# Mutating a nanobody against Staphylococcus mevalonate kinase

The target is mevalonate kinase from Staphylococcus, possibly one domain of it: MKTLSLDGYMVVIDTGVKGSTRQAVEDVHKLCEDPQYMSHVKHIGKLVLRASDVIEHHNFEALADIFNECHADLKALTVSHDKIEQLMKIGKENGAIAGKLTGAGRGGSMLLLAKDLPTAKNIVKAVEKAGAAHTWIENLGG

The starting binder is a 113-residue nanobody (VHH): DVQLQASGGGSVQAGGSLRLSCVASQNLDMSLNAGWYRQVPGSQRERVALIIDDLIIYAGSVEGRFTISRDNAKNSIYLQMNNLKPEDSAVYYCRALDGGEYWGQGTQVTVSS

Predicted starting complex, target first:
């Protein structure tokens, strides 16, 4: 059995923004009556399948690409939030190579990827200064 | 009241199995970011298994032997531990991230040779 590890870091951010998971799900359901929006849901499904393979092969850079693509789809499905986008921009300006919101969106938590611990620490400092409620750093290598 | 309740520890012989459970109170959501850590006295807690969003990550030393799972309806996570070894002996803690970092009280696992 192969070890599932990645050479990189994940910054977990609680934005402090409350959102409605139920309302976000209902809004996406309505949007997906239009095939244009449904294509975003289908693409996210493909990204999830790719992510399993990417993790199994220890490809942190490909995972970063998947995070960025997934977030773009989620944003197109209207489940992001101004605070999430603000913190995403700040994180990338401070060295994050990728990011996405987590859960149903419209608040709550988000994830940023960093290649090393000093970068992850710089991201934390910047997002906390910008008002993130809580932050954590997870070493994806174990 | 305890926000996370871990249970299922015990003593087993090497090669045995145990299943740990961790139940969160209704005001603490484990559906997004939760996991299992363990600690041997004198050492720092180490990650055993972690669920973040749809990603599952295991420590290399437990890969293929341990399985983390989640039941959102019961607001619970589990750790199925198979083929246990003496070096797996530790206090096992569950952790959740939901507006803060929350830890269970721990449950002792002891594996004898």
């Amino acid at each position: 059995m192969k070890t599932l590890s990645l050479d990189g870091y994940m910054v977990v951010i609680d934005t402090g923004v409350k959102g409605s998971t139920r309302q976000a799900v209902e809004d996406v359901h309505k949007l997906c009556e239009d095939p244009q929006y449904m294509s975003h849901v289908k693409h996210i499904g493909k990204l999830v399948l790719r992510a399993s393979d990417v993790i199994e092969h220890h490809n942190f850079e490909a995972l970063a690409d998947i995070f960025n693509e997934c977030h773009a789809d989620l944003k197109a499905l209207t489940v992001s939030h101004d605070k999430i986008e603000q913190l995403m921009k700040i994180g990338k300006e401070n060295g994050a190579i990728a990011g996405k919101l987590t859960g149903a969106g419209r608040g709550g938590s988000m994830l940023l990827l960093a290649k090393d611990l000093p970068t992850a620490k710089n991201i934390v400092k910047a997002v906390e200064k910008a008002g993130a409620a809580h932050t954590w750093i997870e070493n994806l290598g174990g | 009241d305890v926000q996370l309740q871990a249970s299922g520890g015990g003593s087993v012989q090497a090669g045995g199995s145990l299943r740990l459970s961790c139940v969160a109170s209704q005001n603490l959501d484990m559906s997004l970011n939760a996991g299992w850590y363990r600690q041997v006295p004198g050492s720092q807690r180490e990650r055993v298994a972690l669920i973040i969003d749809d990603l599952i990550i295991y420590a290399g030393s437990v890969e293929g032997r341990f399985t983390i799972s989640r039941d959102n309806a019961k607001n619970s996570i589990y750790l199925q531990m198979n083929n246990l070894k003496p070096e797996d002996s530790a206090v096992y803690y569950c952790r959740a991230l939901d507006g803060g970092e929350y830890w269970g009280q721990g449950t002792q696992v002891t594996v004898s040779s």

The nanobody lies across target strands carrying M10, K100, L111, W136 and E138, and reaches helical residues I55 and F67. Its CDR2 covers the hydrophobic part of this site, while CDR3 sits by target H134 and W136. Numbering is sequential along each chain, without an antibody scheme.

All structures and outcomes here come from computation, not from experiment. Every mutation is in the binder, and each variant is compared with the parent sequence, the best design up to that point.

## G100H

Binder G100, in CDR3, only grazes target H134 and W136. The predicted effect of G100H is that binding gets neither stronger nor weaker. The histidine brushes H134, and the backbone hydrogen bond from binder G99 to target D14 disappears. This position seems too peripheral for the ring to help. The parent stays.

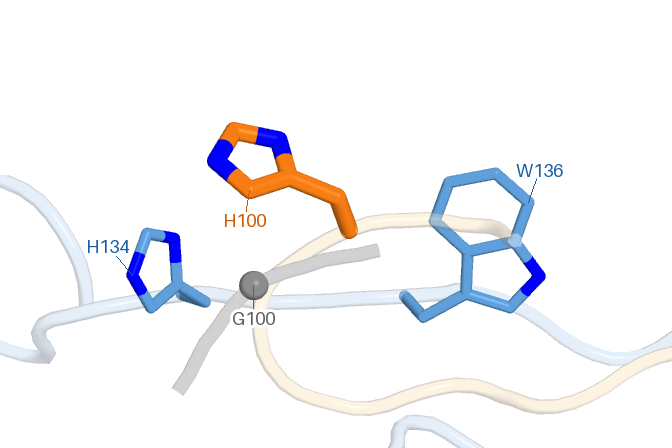
G100H beside target H134 and W136, with the old side chain gray, the new one orange and target residues blue. In every panel, a dashed line is a polar contact in that particular model; a bond that most other predictions lack is treated as absent in the text.

## I52L

Binder I52, in CDR2, rests on target M10 and L111. Against the parent sequence, the I52L variant ties on predicted affinity. Leucine keeps M10 and trades L111 for V12, so the two isomers probably cover this hydrophobic strand surface about equally well. I52 is retained.

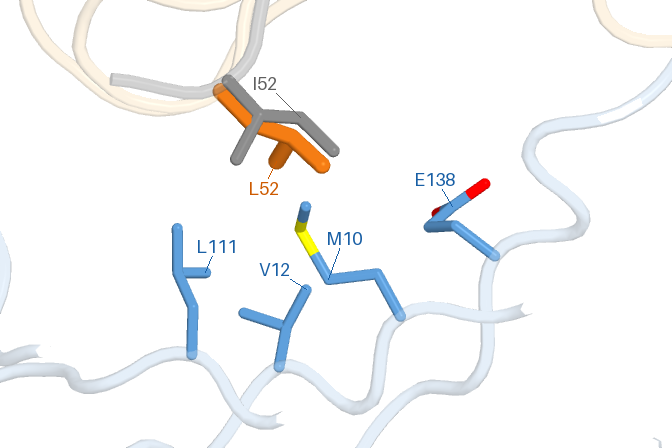
I52L with target M10, V12, L111 and E138.

## D53Q

Binder D53, in CDR2, forms a salt bridge with target K100 and lies against T102. The predicted outcome of D53Q for engagement of the target is a loss. The variant has no reliable pose, so its contacts cannot be read. Glutamine can hydrogen-bond but lacks the charge that complements lysine, a plausible cause. D53 stays.

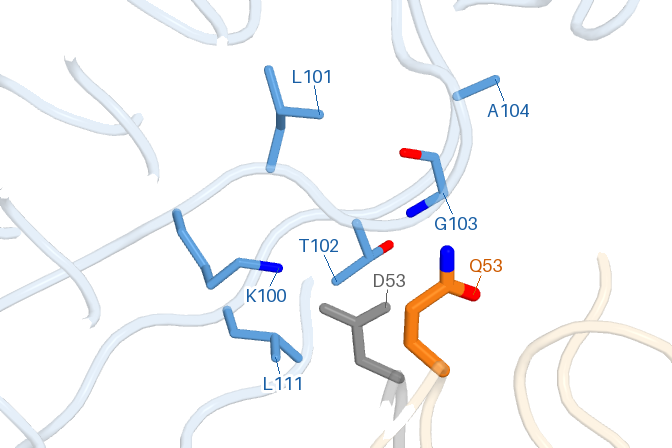
D53Q with target K100, T102, A104 and L111.

## D53L

The same aspartate, paired with target K100, now becomes leucine. For the D53L variant, the computed strength of binding shrinks, again without a dependable pose. Both a polar and a nonpolar neutral replacement fall short, which suggests that the negative charge matters. The parent is unchanged.

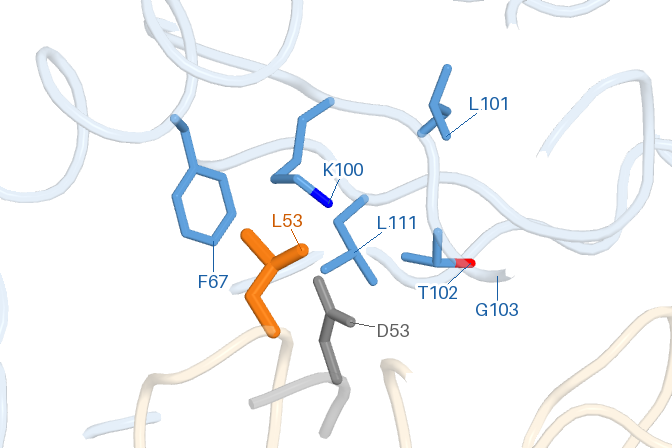
D53L with target F67, K100, T102 and L111.

## R95K

Binder R95, in CDR3, makes a salt bridge with target E138. With R95K introduced, the modelled affinity holds steady. Lysine lies against target W136 and no longer bridges to E138. The new packing may offset that loss, or a positive charge nearby may be enough. R95 is retained.

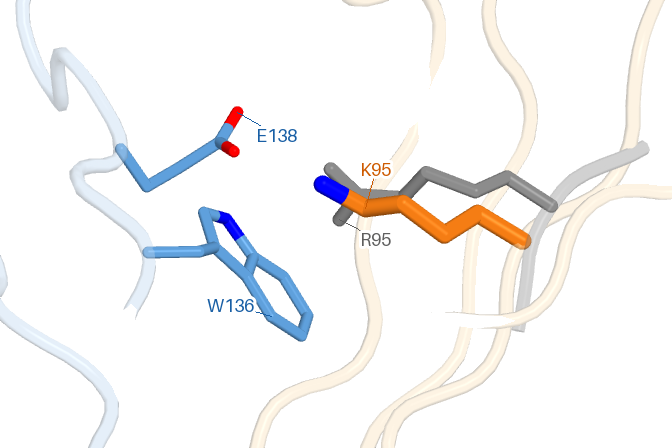
R95K with target W136 and E138.

## I52T and G99D

Binder I52 contacts target M10 and L111, while the backbone of G99, in CDR3, hydrogen-bonds to target D14 and H134. The predicted effect of I52T with G99D is that binding gets weaker. No trustworthy pose emerges. Threonine offers less hydrophobic surface, and aspartate could be repelled by D14, but the two effects cannot be separated. Neither mutation is kept.

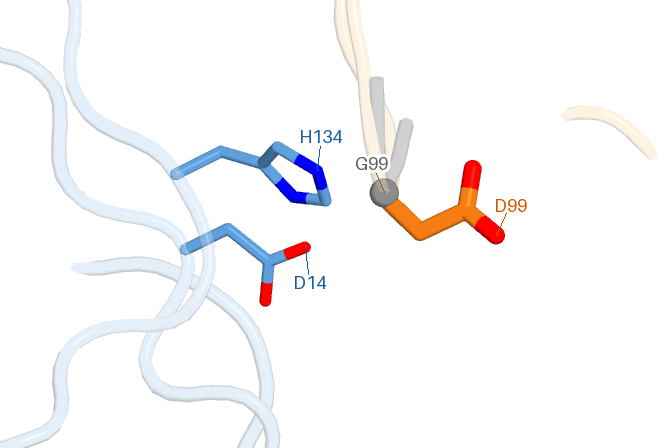
G99D, laid onto the parent's pose, with target D14 and H134.

## I52L and G100V

This variant changes binder I52, on target M10 and L111, together with G100, at the edge of H134 and W136. Against the parent, it loses on predicted affinity, and its placement is uncertain. Since I52L alone is neutral, suspicion falls on valine or on the combination. A β-branched residue might strain CDR3 where alternatives do not. Both mutations are dropped.

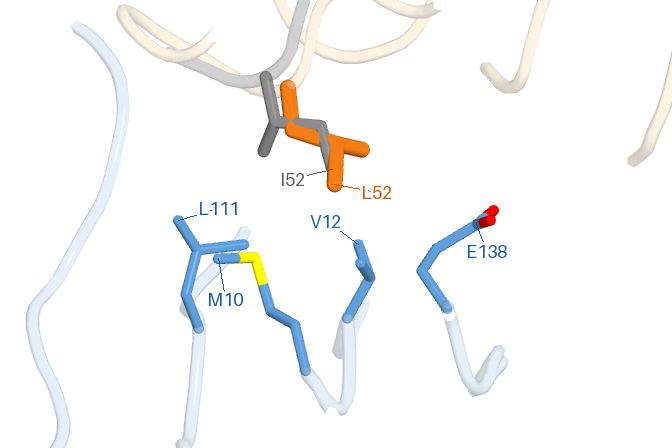
I52L with target M10, V12, L111 and E138.

## G100A

Binder G100, in marginal contact with target H134 and W136, gains just a methyl group. The computed outcome of G100A for engagement of the target is no real change. Alanine skims W136 and, as with histidine, the bond from binder G99 to target D14 is lost. That bond therefore appears dispensable. The parent stays.

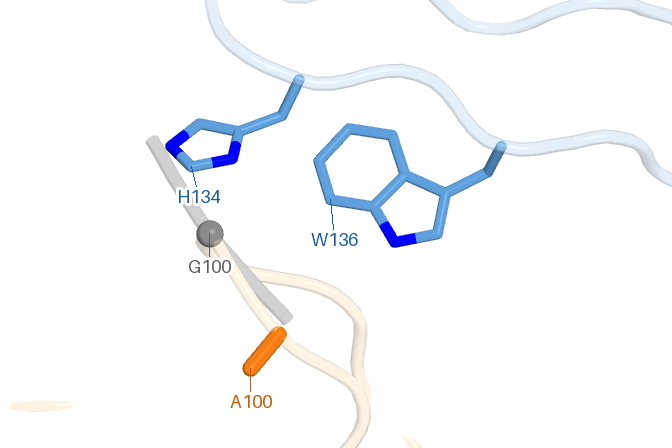
G100A with target H134 and W136.

## L55K

Binder L55, in CDR2, nestles against target I55 and F67. For the L55K variant, the predicted strength of binding shrinks. There is no well-defined pose to inspect, but placing a charge against this hydrophobic helical surface probably costs hydration with little in return. The mutation is discarded.

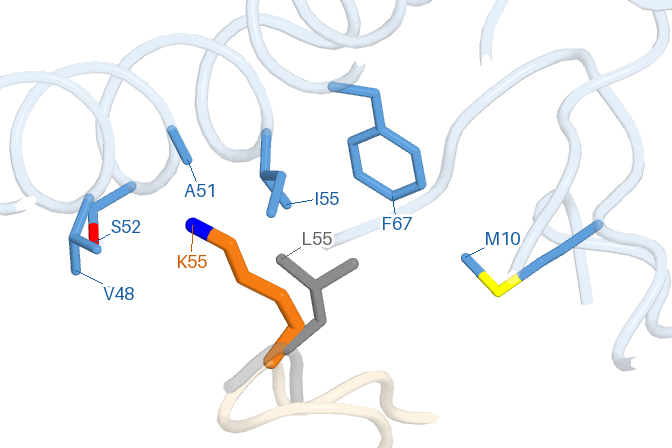
L55K, laid onto the parent's pose, with target M10, A51, I55 and F67.

## L55Y

The same leucine on target I55 and F67 now becomes tyrosine. With L55Y introduced, the modelled affinity rises. The ring keeps those partners and adds target L4. Nearby, binder I51 meets target M1, binder I52 reaches target V12, and binder D54 forms a backbone hydrogen bond with target K2. A broad aromatic side chain seems to fill the patch better and seat CDR2 more closely. This variant becomes the parent sequence.

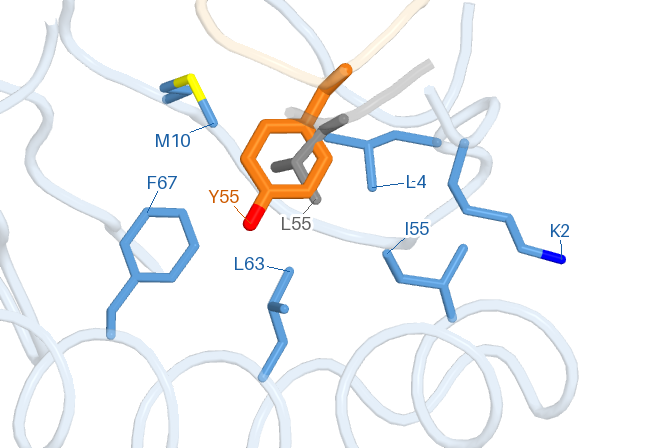
L55Y with target L4, M10, I55 and F67.

## N33L

Binder N33, in CDR1, makes only glancing contact with target V12 and S109. The expected effect of N33L is that binding gets stronger.

The pose shifts. L33 lies against target E138, binder L32 settles on target V12 and S109, and binder Y55 reaches target A51. In exchange, binder R47 loses a salt bridge to E138, L50 leaves that glutamate, and I51 leaves target M1. The gain may owe as much to this reseating as to the leucine's own contact. N33L is carried forward.

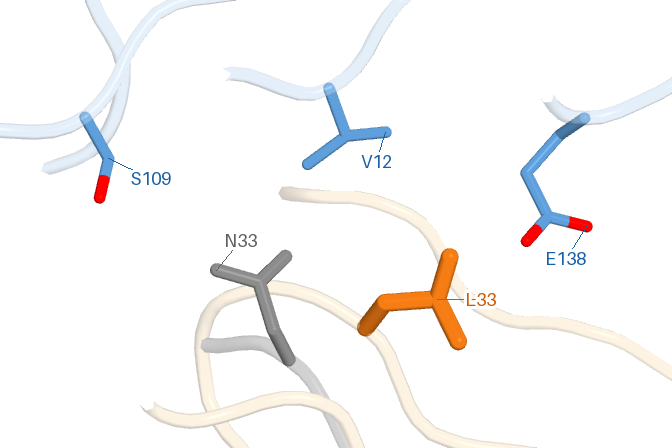
N33L with target V12, S109 and E138.

## G99S

The backbone of binder G99 now hydrogen-bonds to target H134. Against the parent, the G99S variant ties on predicted affinity. Serine sits loosely by target D14, H134 and W136, without that bond, another sign that this edge contributes little. G99 is retained.

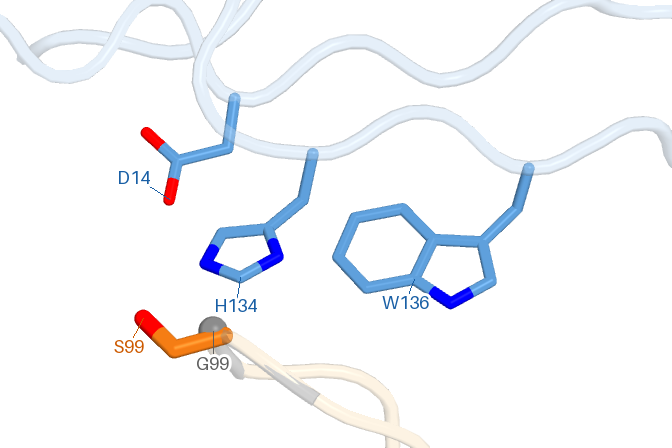
G99S with target D14, H134 and W136.

## L33G and Y55M

Binder L33 rests on target E138, and binder Y55 spans target A51, I55, F67 and K100. The predicted outcome of L33G with Y55M is a large loss of engagement.

Glycine holds no lasting contact, and methionine keeps only I55 and F67. New packing of binder L32, L50 and D53 on target W136, E138 and L111, respectively, does not compensate. Both positions lose side-chain surface, which probably explains the drop, though their shares are unknown. The parent stays.

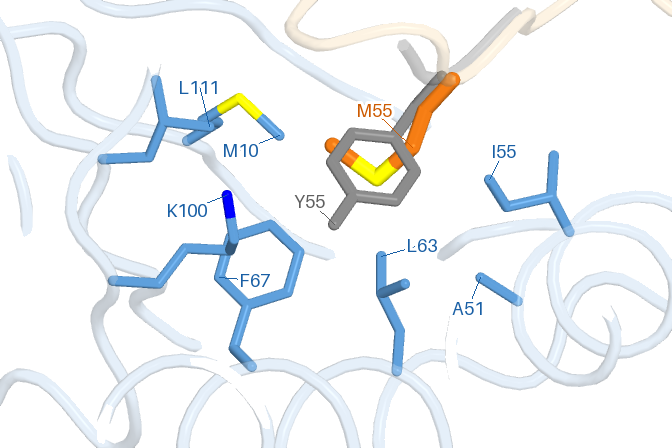
Y55M with target A51, I55, F67 and K100.

## I57F

Binder I57, in CDR2, hardly reaches target I55 and L140. For the I57F variant, the computed strength of binding grows. Phenylalanine fits among target L4, L6, M10, I55 and L140, and binder G60 gains a backbone hydrogen bond with target T3. The ring apparently fills a hydrophobic hollow that isoleucine leaves open. I57F joins the parent sequence.

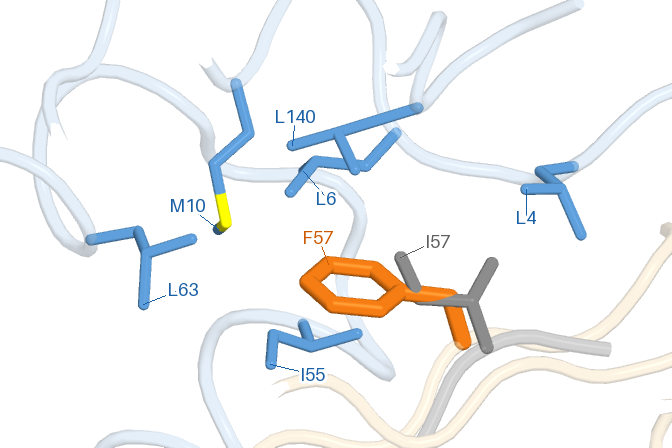
I57F with target L4, L6, M10, I55 and L140.

## R95Y

Binder R95 still forms its salt bridge with target E138. With R95Y introduced, the predicted affinity falls sharply, and no credible pose remains. Lysine is tolerated here without the bridge, so losing that bond alone is an incomplete explanation. The position more likely needs a positive charge, a flexible side chain, or both. R95 stays.

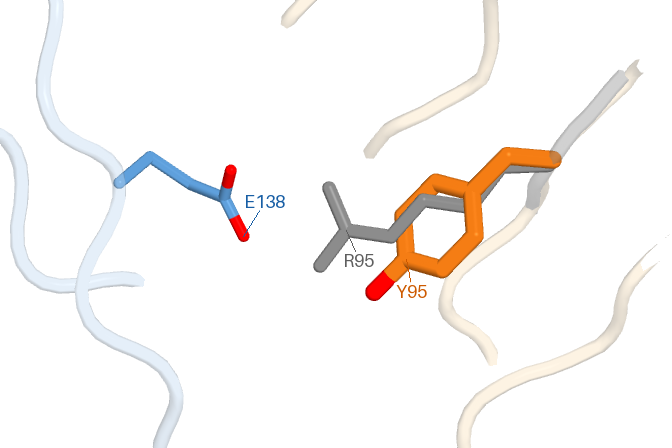
R95Y, laid onto the parent's pose, with target E138.

## F57Y

Binder F57 sits among target L4, L6, M10, I55 and L140. The expected effect of F57Y is that binding gets weaker.

Tyrosine keeps L6, I55 and L140 but loses L4 and M10. Binder D53 also comes off target T102, and the G60 bond to target T3 goes. Binder N27, D29 and S31 gain contacts with the target loop at G105 and R106, yet these do not make up the difference. The hydroxyl probably suits the nonpolar hollow poorly and displaces the ring. F57 is retained.

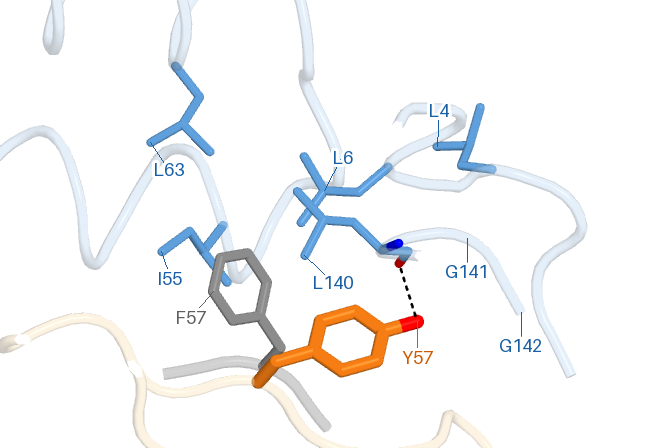
F57Y with target L4, L6, I55 and L140.

## L50R and D54V

In CDR2, binder L50 contacts target L4, and D54 only just reaches target V48. Against the parent, the variant with L50R and D54V wins on predicted affinity.

R50 forms a salt bridge with target E138 and a hydrogen bond to the N139 backbone, while V54 packs against V48. Binder R47 gains a hydrogen bond to the target G141 backbone, and the G60 bond to target T3 is lost. Each new side chain matches its neighbor, positive beside negative and nonpolar beside nonpolar, but neither is tested alone, so either or both may be responsible. Both are carried forward.

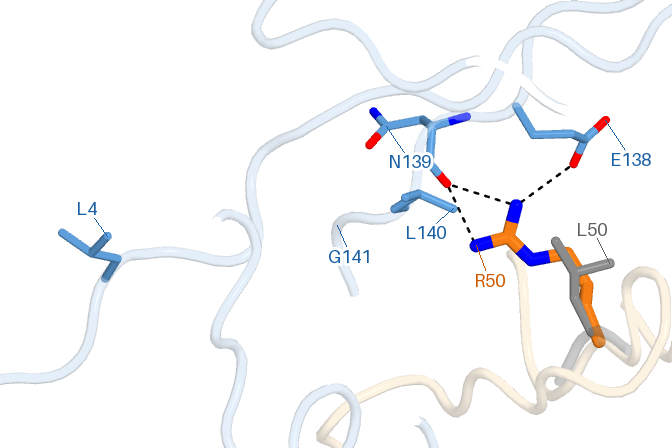
L50R with target L4, E138, N139 and G141.

## Y55L

Binder Y55 now touches target A51, I55, F67, K100 and L111, and Y55L restores the starting residue. The modelled outcome for engagement of the target is a loss. Leucine reaches only I55 and F67, and binder F57 loses target M10. An unfavorable approach of binder E63 to target E56 also disappears, evidently not enough to compensate. The tyrosine's breadth still appears to matter in this later background, so Y55 stays.

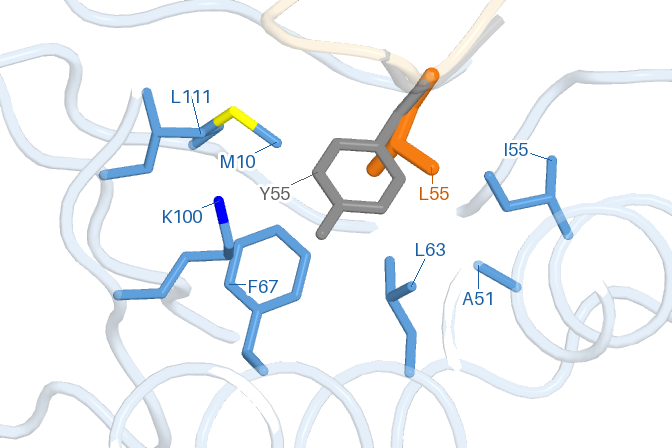
Y55L with target A51, I55, F67, K100 and L111.

## The final sequence and the target's preferences

The best design carries N33L, L50R, D54V, L55Y and I57F: DVQLQASGGGSVQAGGSLRLSCVASQNLDMSLLAGWYRQVPGSQRERVARIIDVYIFYAGSVEGRFTISRDNAKNSIYLQMNNLKPEDSAVYYCRALDGGEYWGQGTQVTVSS

Its predicted binding is far stronger than that of the starting nanobody, and its interface is modelled with confidence.

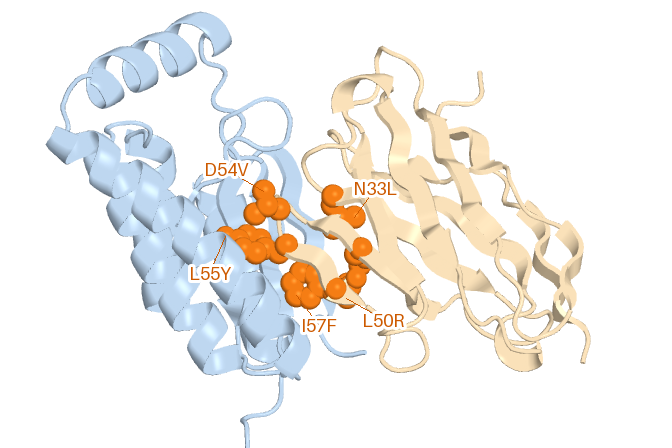
The whole final complex, with the target pale blue, the binder pale orange and side chains that differ from the start as orange spheres.

The predictions favor an aromatic core in CDR2. Binder position 55 does best with tyrosine across target A51, I55 and F67, and position 57 with phenylalanine against target M10, I55 and L140. Position 52 accepts isoleucine or leucine over target M10. In CDR1, leucine at 33 is preferred, alongside L32 on target V12 and A104.

Around this core, the predictions favor complementary charges: aspartate at binder 53 for target K100, and arginine or lysine at 95 near target E138 and W136. Arginine at 50, also facing E138, and valine at 54, on target V48, are supported only as a pair. Binder D98 pairs with target R106 in the final model, but no variant tests it.

The changes to avoid, by these predictions, are neutral residues at binder 53, lysine or a return to leucine at 55, and tyrosine at 57 or 95. Shrinking 33 and 55 together is especially costly. Single mutations at 99 and 100 bring no predicted gain, and both double variants involving those positions fare worse.